Replacements in an antibody Fv against a phage head-tail joining protein

The target, a phage head-tail joining protein from Pseudonocardiaceae, or possibly one domain of it: MWWVVVEEQRGGGEARTWSVTETKPAGGDREHADEVARRLAFGHRPVHPASVEERKVLRVGEGYLVIATGRTGSGHFRVTLGETVAEPA

The starting Fv: VH: QVQLVQSGAEVKKPGSSVKVSCKASGYTFSNSGLHWVRQAPGQGLEWIGWIYPGAGVTEYNEKFKGKATITADESTNTAYMELSSLRSEDTAVYYCARNLGESPLEYWGQGTLVTVSS VL: DIQMTQSPSTLSASVGDRVTITCRSSQSVTNYDGINRLEWYQQKPGKAPKLLIYKASSLQSGVPARFSGSGSGTEFTLTISSLQPDDFATYYCFQGYKYPDTFGQGTKVEVK

The two are predicted to dock like this:
């Protein structure tokens, strides 16, 4: 079972934490999961900046680092793939 | 200065197709999302979808999947929307507008009237 | 899909009136940090929409101070404190929080 995960900062100032903000199930097909990840890298609306004007999408390993620039600043988020690790019965 | 200039009005027969263009200037076309919005005569605004031109990544309103195809040509800074199998209910003004899939839609093209009649 | 419902659909008013338009969403359009992904647009016949307010309450550059927005979550309000002749138009709320992006059905503000 593949998942696509978005990690980004949320909260303000010194209270900001690096958090998982999206977890999307992507089924058993790795190629489908890759497609979901790519769509999120270009389409995900980050918490910061809330008004993104441009984004720079970088392939990092099998996932993405996205640098988003808005009217009052910039932020970044990561899109990563994860496969569920099955536990023995 | 951001500017979006659309192709001129079109009159089409049912069953045909049309391709509306939107030429962008004043910003980095490849790194920014571009949206299409329609407005039928006397009706409100409907979001059709968007494209991120640098990667060709699109999102569509499910209502318009199979009807609209959004593309971009980075060499000419031009986005396109093709409407297929035209019907009279496809008669509308079609706008392009800029943002990166986020609020606000600050810059709008002038609109392209597509009229579908026999 | 997030449905956006405006009230009223049509509003008759005179110059100088205080005008209030409401917009209700079927789901919250507020993000994890309390930022409202809600906008207000003005449209005049034959012209493209014009952004008035973003993030529910932030005034776009060049928009007169008589326009204001408020609200959070699922209920939002556009207010014109003293209606001017230039303000007779149709107003739309819009959410860009979740795909597909959606507009309200519009509120036409017309001369009483």
């Amino acid at each position: 079972m593949w998942w696509v995960v978005v990690e980004e900062q949320r909260g303000g100032g010194e209270a900001r934490t690096w958090s998982v903000t999206e977890t999307k199930p992507a089924g058993g097909d790795r190629e489908h999961a890759d497609e979901v990840a790519r769509r999120l890298a270009f389409g995900h609306r980050p918490v910061h900046p809330a008004s993104v004007e441009e984004r720079k999408v970088l392939r990092v390993g099998e996932g993405y680092l996205v640098i988003a620039t808005g009217r009052t600043g910039s932020g970044h988020f990561r899109v990563t793939l994860g496969e569920t690790v099955a536990e023995p019965a | 200065q951001v500017q979006l200039v659309q192709s001129g009005a079109e009159v089409k027969k049912p069953g045909s197709s049309v391709k509306v263009s939107c030429k962008a200037s004043g910003y980095t076309f490849s790194n920014s999302g571009l949206h299409w919005v329609r407005q039928a005569p006397g009706q409100g605004l409907e979001w059709i979808g968007w494209i991120y031109p640098g990667a060709g990544v699109t999102e569509y309103n499910e209502k318009f999947k199979g009807k609209a195809t959004i593309t971009a040509d980075e060499s000419t800074n031009t986005a396109y929307m093709e409407l297929s199998s035209l019907r009279s209910e496809d008669t509308a003004v079609y706008y392009c507008a800029r943002n990166l899939g986020e609020s606000p839609l600050e810059y709008w093209g002038q609109g392209t009237l597509v009229t579908v009649s026999s | 899909d997030i449905q956006m419902t405006q009230s009223p659909s049509t509003l008759s008013a005179s110059v100088g009136d205080r005008v209030t338009i409401t917009c209700r969403s079927s789901q919250s359009v507020t993000n994890y940090d309390g930022i409202n992904r809600l906008e207000w647009y003005q449209q005049k016949p034959g012209k493209a929409p014009k952004l008035l307010i973003y993030k529910a309450s932030s005034l776009q550059s060049g928009v007169p101070a008589r326009f204001s927005g408020s609200g959070s979550g699922t209920e939002f309000t556009l207010t014109i404190s003293s209606l001017q002749p230039d303000d007779f138009a149709t107003y739309y709320c819009f959410q860009g929080y979740k795909y597909p992006d959606t507009f309200g059905q519009g509120t036409k503000v017309e001369v009483k």

Numbering is sequential along each chain. Binder residues carry VH or VL, and unprefixed residues belong to the target. All structures and outcomes are computational predictions assessed at the interface, not measurements.

The site is rich in arginine. At the start, VH W50, VH Y52 and VH V57 gather around the helical F42, while VH N31 pairs with the strand backbone at R55. Both CDR3 loops meet R45, and CDR-L1 reaches R10, T21 and V47.

Candidate 1 is VH A55R + VL N31S. The CDR-H2 alanine rests against F42, its backbone hydrogen-bonded to R38, and the CDR-L1 asparagine grazes V47. Given this pair, the model would expect greatly diminished binding. No reliable pose emerges, so crowding by the long arginine near F42 is only a guess.

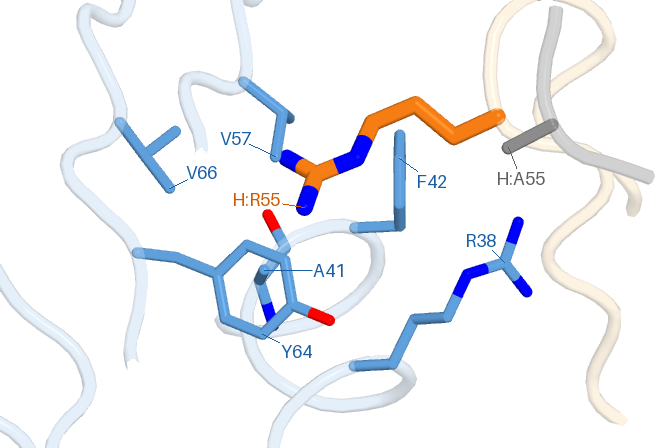
VH A55R is overlaid near target R38 and F42, with the old side chain gray, the new one orange and target residues blue. Here and below, any dashes link polar atoms that lie close in one sampled model; the discussion ignores those that don't recur across predictions.

Candidate 2 is VH N99D + VH L105D, at CDR-H3 positions with no consistent target contact. The pair renders the binder far more potent in the prediction and is carried forward. VH D99 lies against E53, and VH D105 forms a salt bridge with R71 despite also sitting near the acidic E53. A polar residue probably suits this charged patch better than leucine, though neither replacement is tested alone.

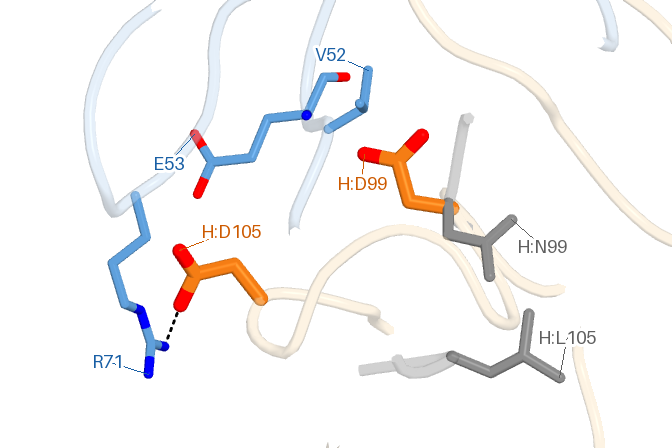
VH N99D + VH L105D is shown with target V52, E53 and R71.

Candidate 3 is VL N31S alone, replacing the asparagine that brushes V47. When it is introduced into the running best, predicted binding is greatly weakened. The serine makes no lasting contact, the pose shifts, and CDR-H3 loses contacts with V52, E53 and R71. The asparagine may help shape CDR-L1 and thereby seat the Fv.

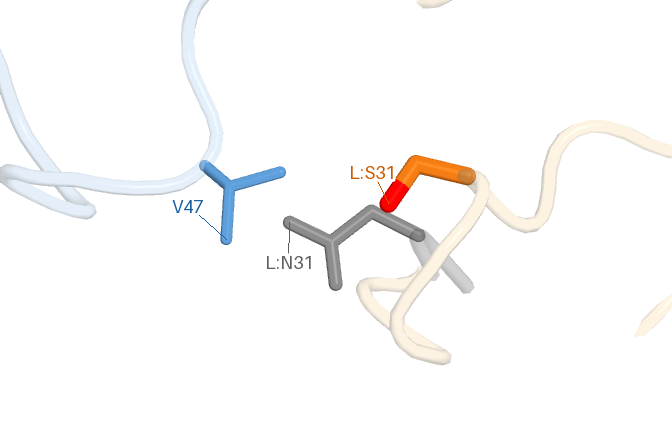
VL N31S is shown with target V47.

Candidate 4 is VH Y52L + VH S103A. The CDR-H2 tyrosine lies against F42 and R55, and the CDR-H3 serine touches E53. With the binder modified this way, computed affinity falls sharply. The pose is too uncertain to read contacts from, although losing the aromatic ring beside F42 may contribute.

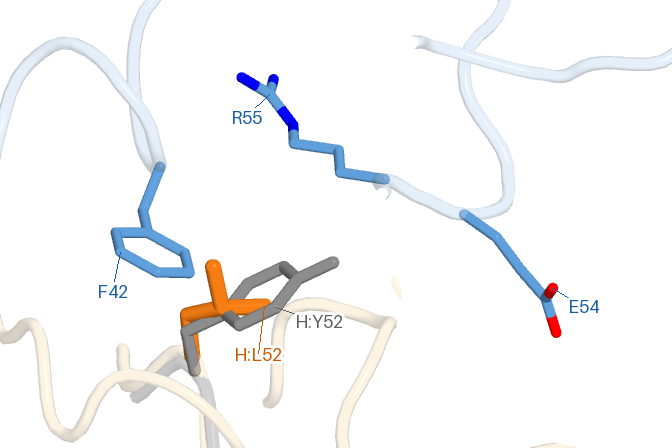
VH Y52L is overlaid near target F42, E54 and R55.

Candidate 5 is VH G33N, at a CDR-H1 glycine with no stable contact. Given this replacement, the model would expect improved binding, and it joins the running best. The asparagine hydrogen-bonds to the F42 backbone, a reach that glycine lacks. This apparently outweighs losing the salt bridge from VH E102 to R45 and the contact of VH S103 with E53.

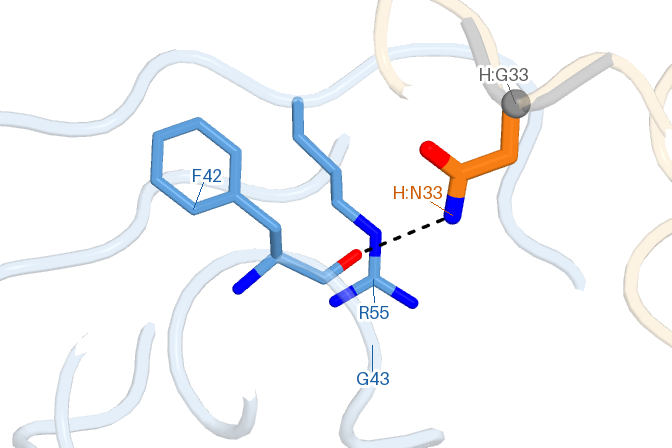
VH G33N is shown with target F42, G43 and R55.

Candidate 6 is VH Y52N + VH D105R. The tyrosine touches F42 and bonds to the R55 backbone, while the aspartate pairs with R71. The replacements render the modelled binder neither more nor less potent, and are not kept. VH N52 still touches F42, VH R105 bonds to the E53 backbone, and VH E102 regains its bridge to R45. These gains may offset contacts that CDR-H1 loses along E53 to R55.

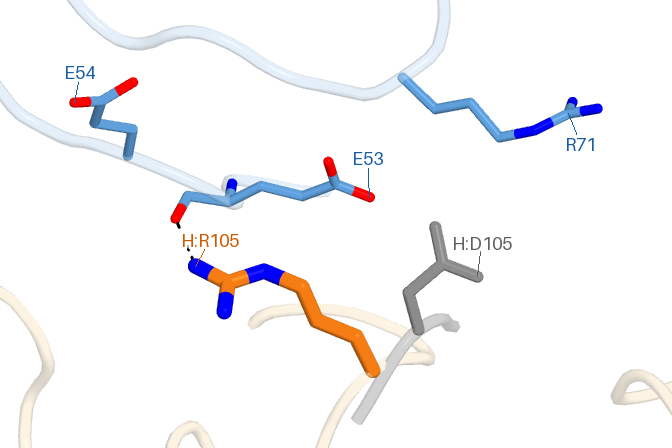
VH D105R is shown with target E53, E54 and R71.

Candidate 7 is VL D33E. This CDR-L1 aspartate touches R10 and V47 and hydrogen-bonds to H48 and the G11 backbone. When glutamate is introduced, predicted binding is essentially unchanged, so aspartate stays. The longer acid gains a salt bridge with R10 but loses the H48 bond, which looks like an even trade.

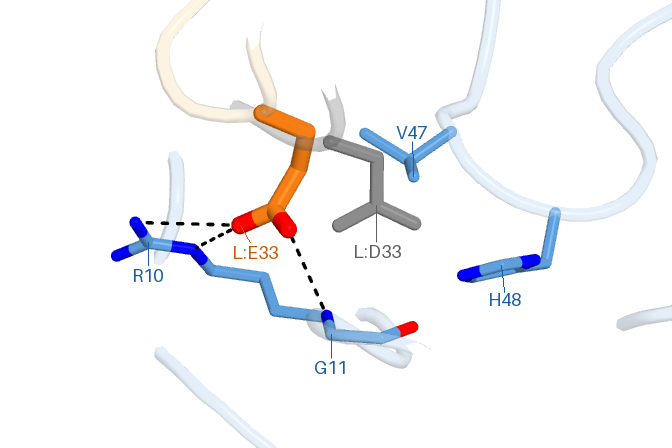
VL D33E is shown with target R10, G11, V47 and H48.

Candidate 8 is VH V57L, where the CDR-H2 valine sits against R38, R39 and F42. Through this small modification, predicted affinity falls steeply. Leucine touches the same residues, but VH P104 and VL Y54 both lose R71. Local contacts do not explain the drop, though the extra bulk might tilt the Fv.

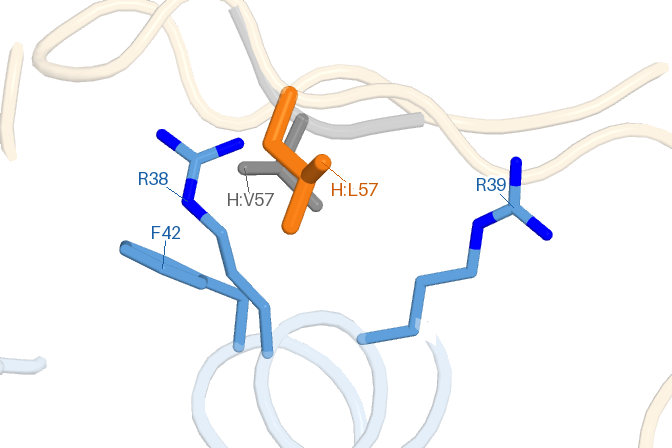
VH V57L is shown with target R38, R39 and F42.

Candidate 9 is VH D99K + VH P104E, whose original CDR-H3 residues touch E53 and R71 respectively. Given the pair, the model would expect about the same binding, and the running best stands. The lysine bridges to E53 and bonds to S51, while the glutamate rests against R71. Hydrogen bonds lost from VH E102 to V52 and from VL Y54 to R71 may cancel the benefit.

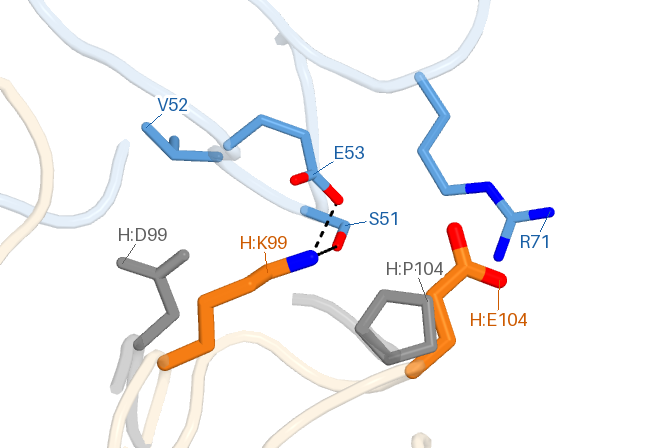
VH D99K + VH P104E is shown with target S51, V52, E53 and R71.

Candidate 10 is VH D99L + VH P104G, again replacing the neighbours of E53 and R71. This leaves the binder about equally potent in the prediction and is not retained. Neither new residue holds a target contact, while VH R98 gains a bond to the E53 backbone. The two old contacts seem dispensable.

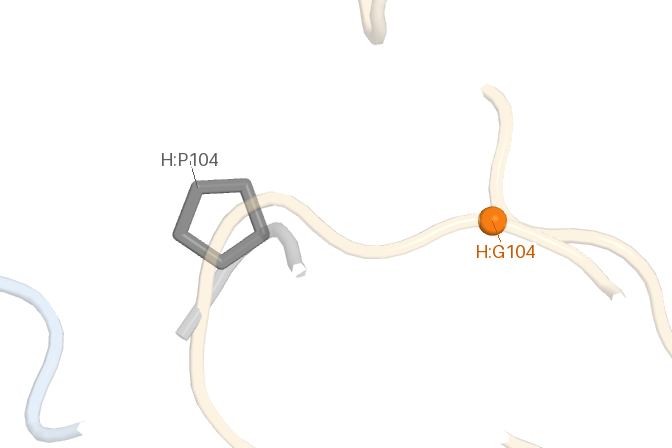
VH P104G is shown with no target residue near enough to draw.

Candidate 11 is VH E59D + VH D99A + VL I35V. The CDR-H2 glutamate forms a salt bridge with R39, the aspartate touches E53, and the CDR-L1 isoleucine skims V47 and A50. When all three enter the running best, predicted binding is improved, and they are kept. VH D59 touches R39 without the bridge, VH A99 grazes V52, and VL V35 has no persistent contact. Elsewhere, VH E102 bridges to R45 and VH D105 settles against E53. Smaller side chains may let the loops seat better, but the credit cannot be divided.

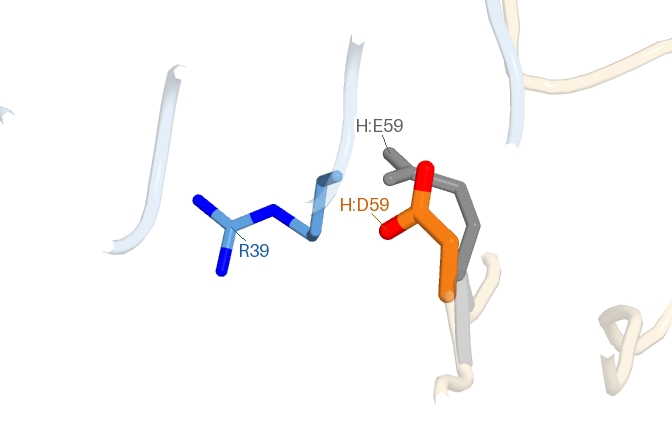
VH E59D is shown with target R39.

Candidate 12 is VL Y54W, at a framework tyrosine hydrogen-bonded to R71. With this modification, computed affinity holds steady, and tyrosine stays. Tryptophan leans on S51 instead, and VH S103 gains a hydrogen bond to that serine, plausibly compensating for the lost bond.

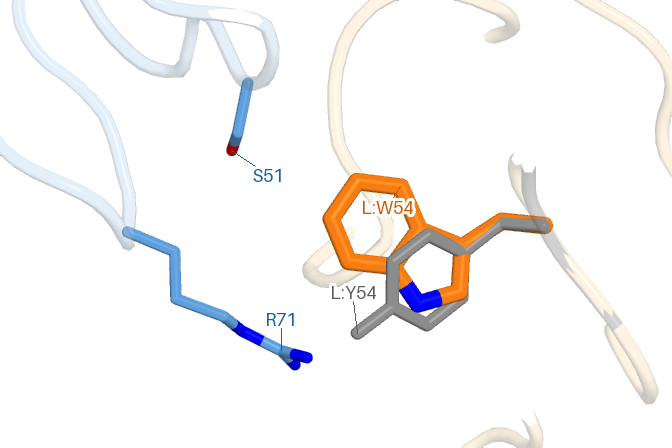
VL Y54W is shown with target S51 and R71.

Candidate 13 is VL Y32F + VL D101G. The CDR-L1 tyrosine lies against R10 and T21 with hydrogen bonds to both, and the CDR-L3 aspartate pairs with R45. Given these replacements, the model would expect much weaker binding. Phenylalanine keeps the packing without the bonds, and glycine gives up the salt bridge. Either polar loss could be responsible.

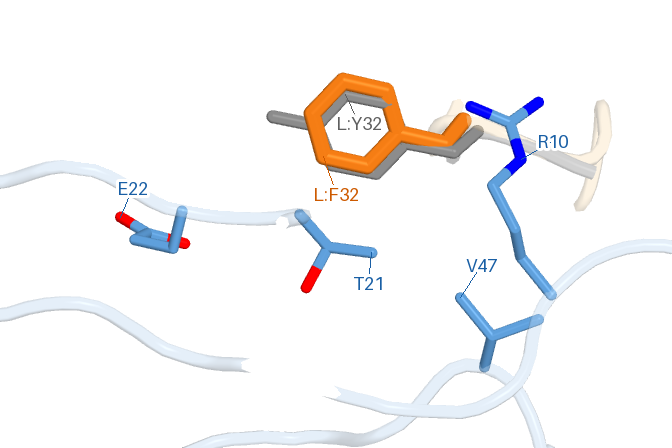
VL Y32F is shown with target R10, T21, E22 and V47.

Candidate 14 is VH Y52E + VH G101V + VL Y99H. VH Y52 contacts F42 and R55, the CDR-H3 glycine just reaches R45, and VL Y99 in CDR-L3 bonds to R45 and the G43 backbone. The trio renders the modelled binder far less potent. The glutamate keeps only F42 and the histidine scarcely meets R45. The valine presses on R45, while neighbouring VH L100 loses its backbone bond there. Losing the tyrosines' hydrogen bonds and disturbing the fit around R45 probably both cost something.

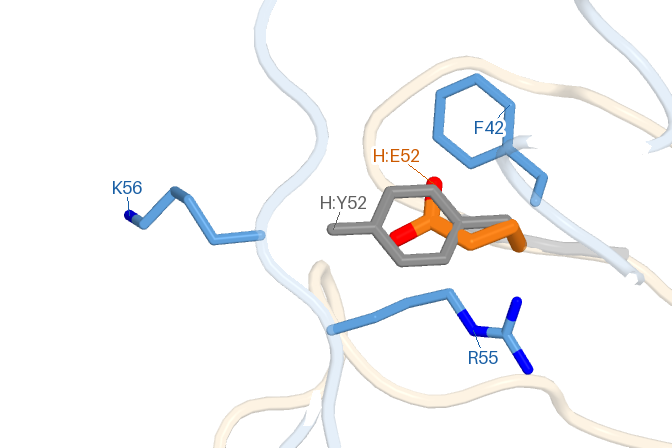
VH Y52E is shown with target F42, R55 and K56.

Candidate 15 is VH D59W + VH L100Q + VL Y32T. The aspartate touches R39, the CDR-H3 leucine's backbone bonds to R45, and the tyrosine spans R10 and T21. When these are introduced into the running best, predicted binding is weakened. Tryptophan covers R39 and G43, but glutamine loses R45 and threonine keeps only a bond to R10. VH E102 also loses its R45 bridge and V52 bond, so the added surface seems too little compensation.

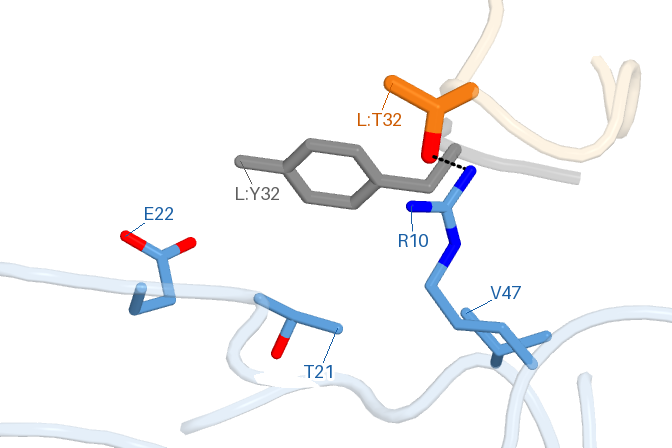
VL Y32T is shown with target R10, T21, E22 and V47.

Candidate 16 is VH N31D + VH D105E. The CDR-H1 asparagine touches E54 and pairs with the R55 backbone, and the aspartate bridges to R71. With the binder so modified, expected affinity holds level, and the pair is not kept. Those contacts survive, and VH D31 adds a salt bridge with K56. Repulsion from E54 and loss of the VL Y54 bond to R71 may absorb that gain.

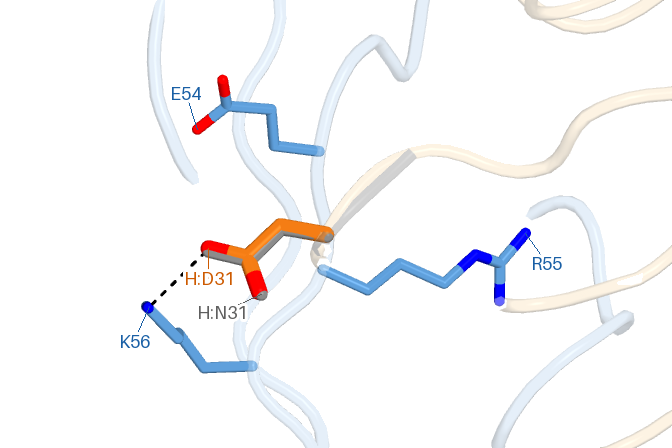
VH N31D is shown with target E54, R55 and K56.

The overall best is candidate 11, which differs from the start by VH G33N + VH E59D + VH N99A + VH L105D + VL I35V. It has a confidently modelled interface and is predicted to bind far better than the starting Fv.

Its sequence: VH: QVQLVQSGAEVKKPGSSVKVSCKASGYTFSNSNLHWVRQAPGQGLEWIGWIYPGAGVTDYNEKFKGKATITADESTNTAYMELSSLRSEDTAVYYCARALGESPDEYWGQGTLVTVSS VL: DIQMTQSPSTLSASVGDRVTITCRSSQSVTNYDGVNRLEWYQQKPGKAPKLLIYKASSLQSGVPARFSGSGSGTEFTLTISSLQPDDFATYYCFQGYKYPDTFGQGTKVEVK

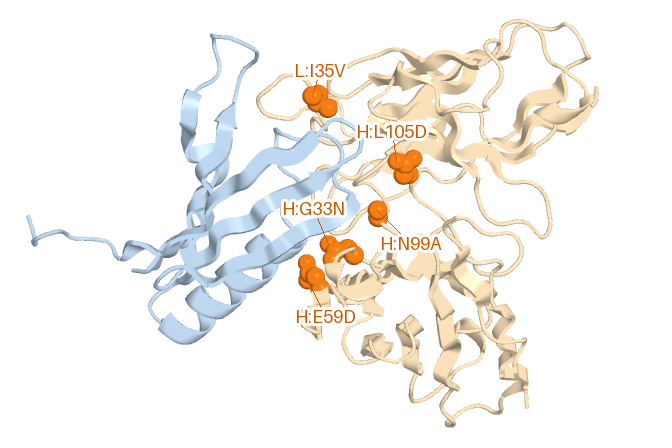
The final complex shows the target in pale blue and the binder in pale orange, with side chains that differ from the start as orange spheres.

Around F42, the predictions favor aromatic VH W50 and VH Y52, a compact valine at VH 57, and an asparagine at VH 33 to reach the target backbone. Around R45, they favor the acids VH E102 and VL D101, with hydrogen bonds from VL Y99 and the backbones of VH L100 and VL G96. Near R10 and T21, they favor tyrosine at VL 32 and either acid at VL 33. Beside E53 and R71, they favor a charged residue at VH 105, while VH 99 and VH 104 accept varied side chains in the combinations tried.

The predictions disfavor leucine at VH 57 and serine at VL 31, conservative as both look. They also disfavor combinations that strip polar contacts from R45, and most that replace VH Y52. An added salt bridge brings no predicted gain in several candidates where existing hydrogen bonds are lost in exchange.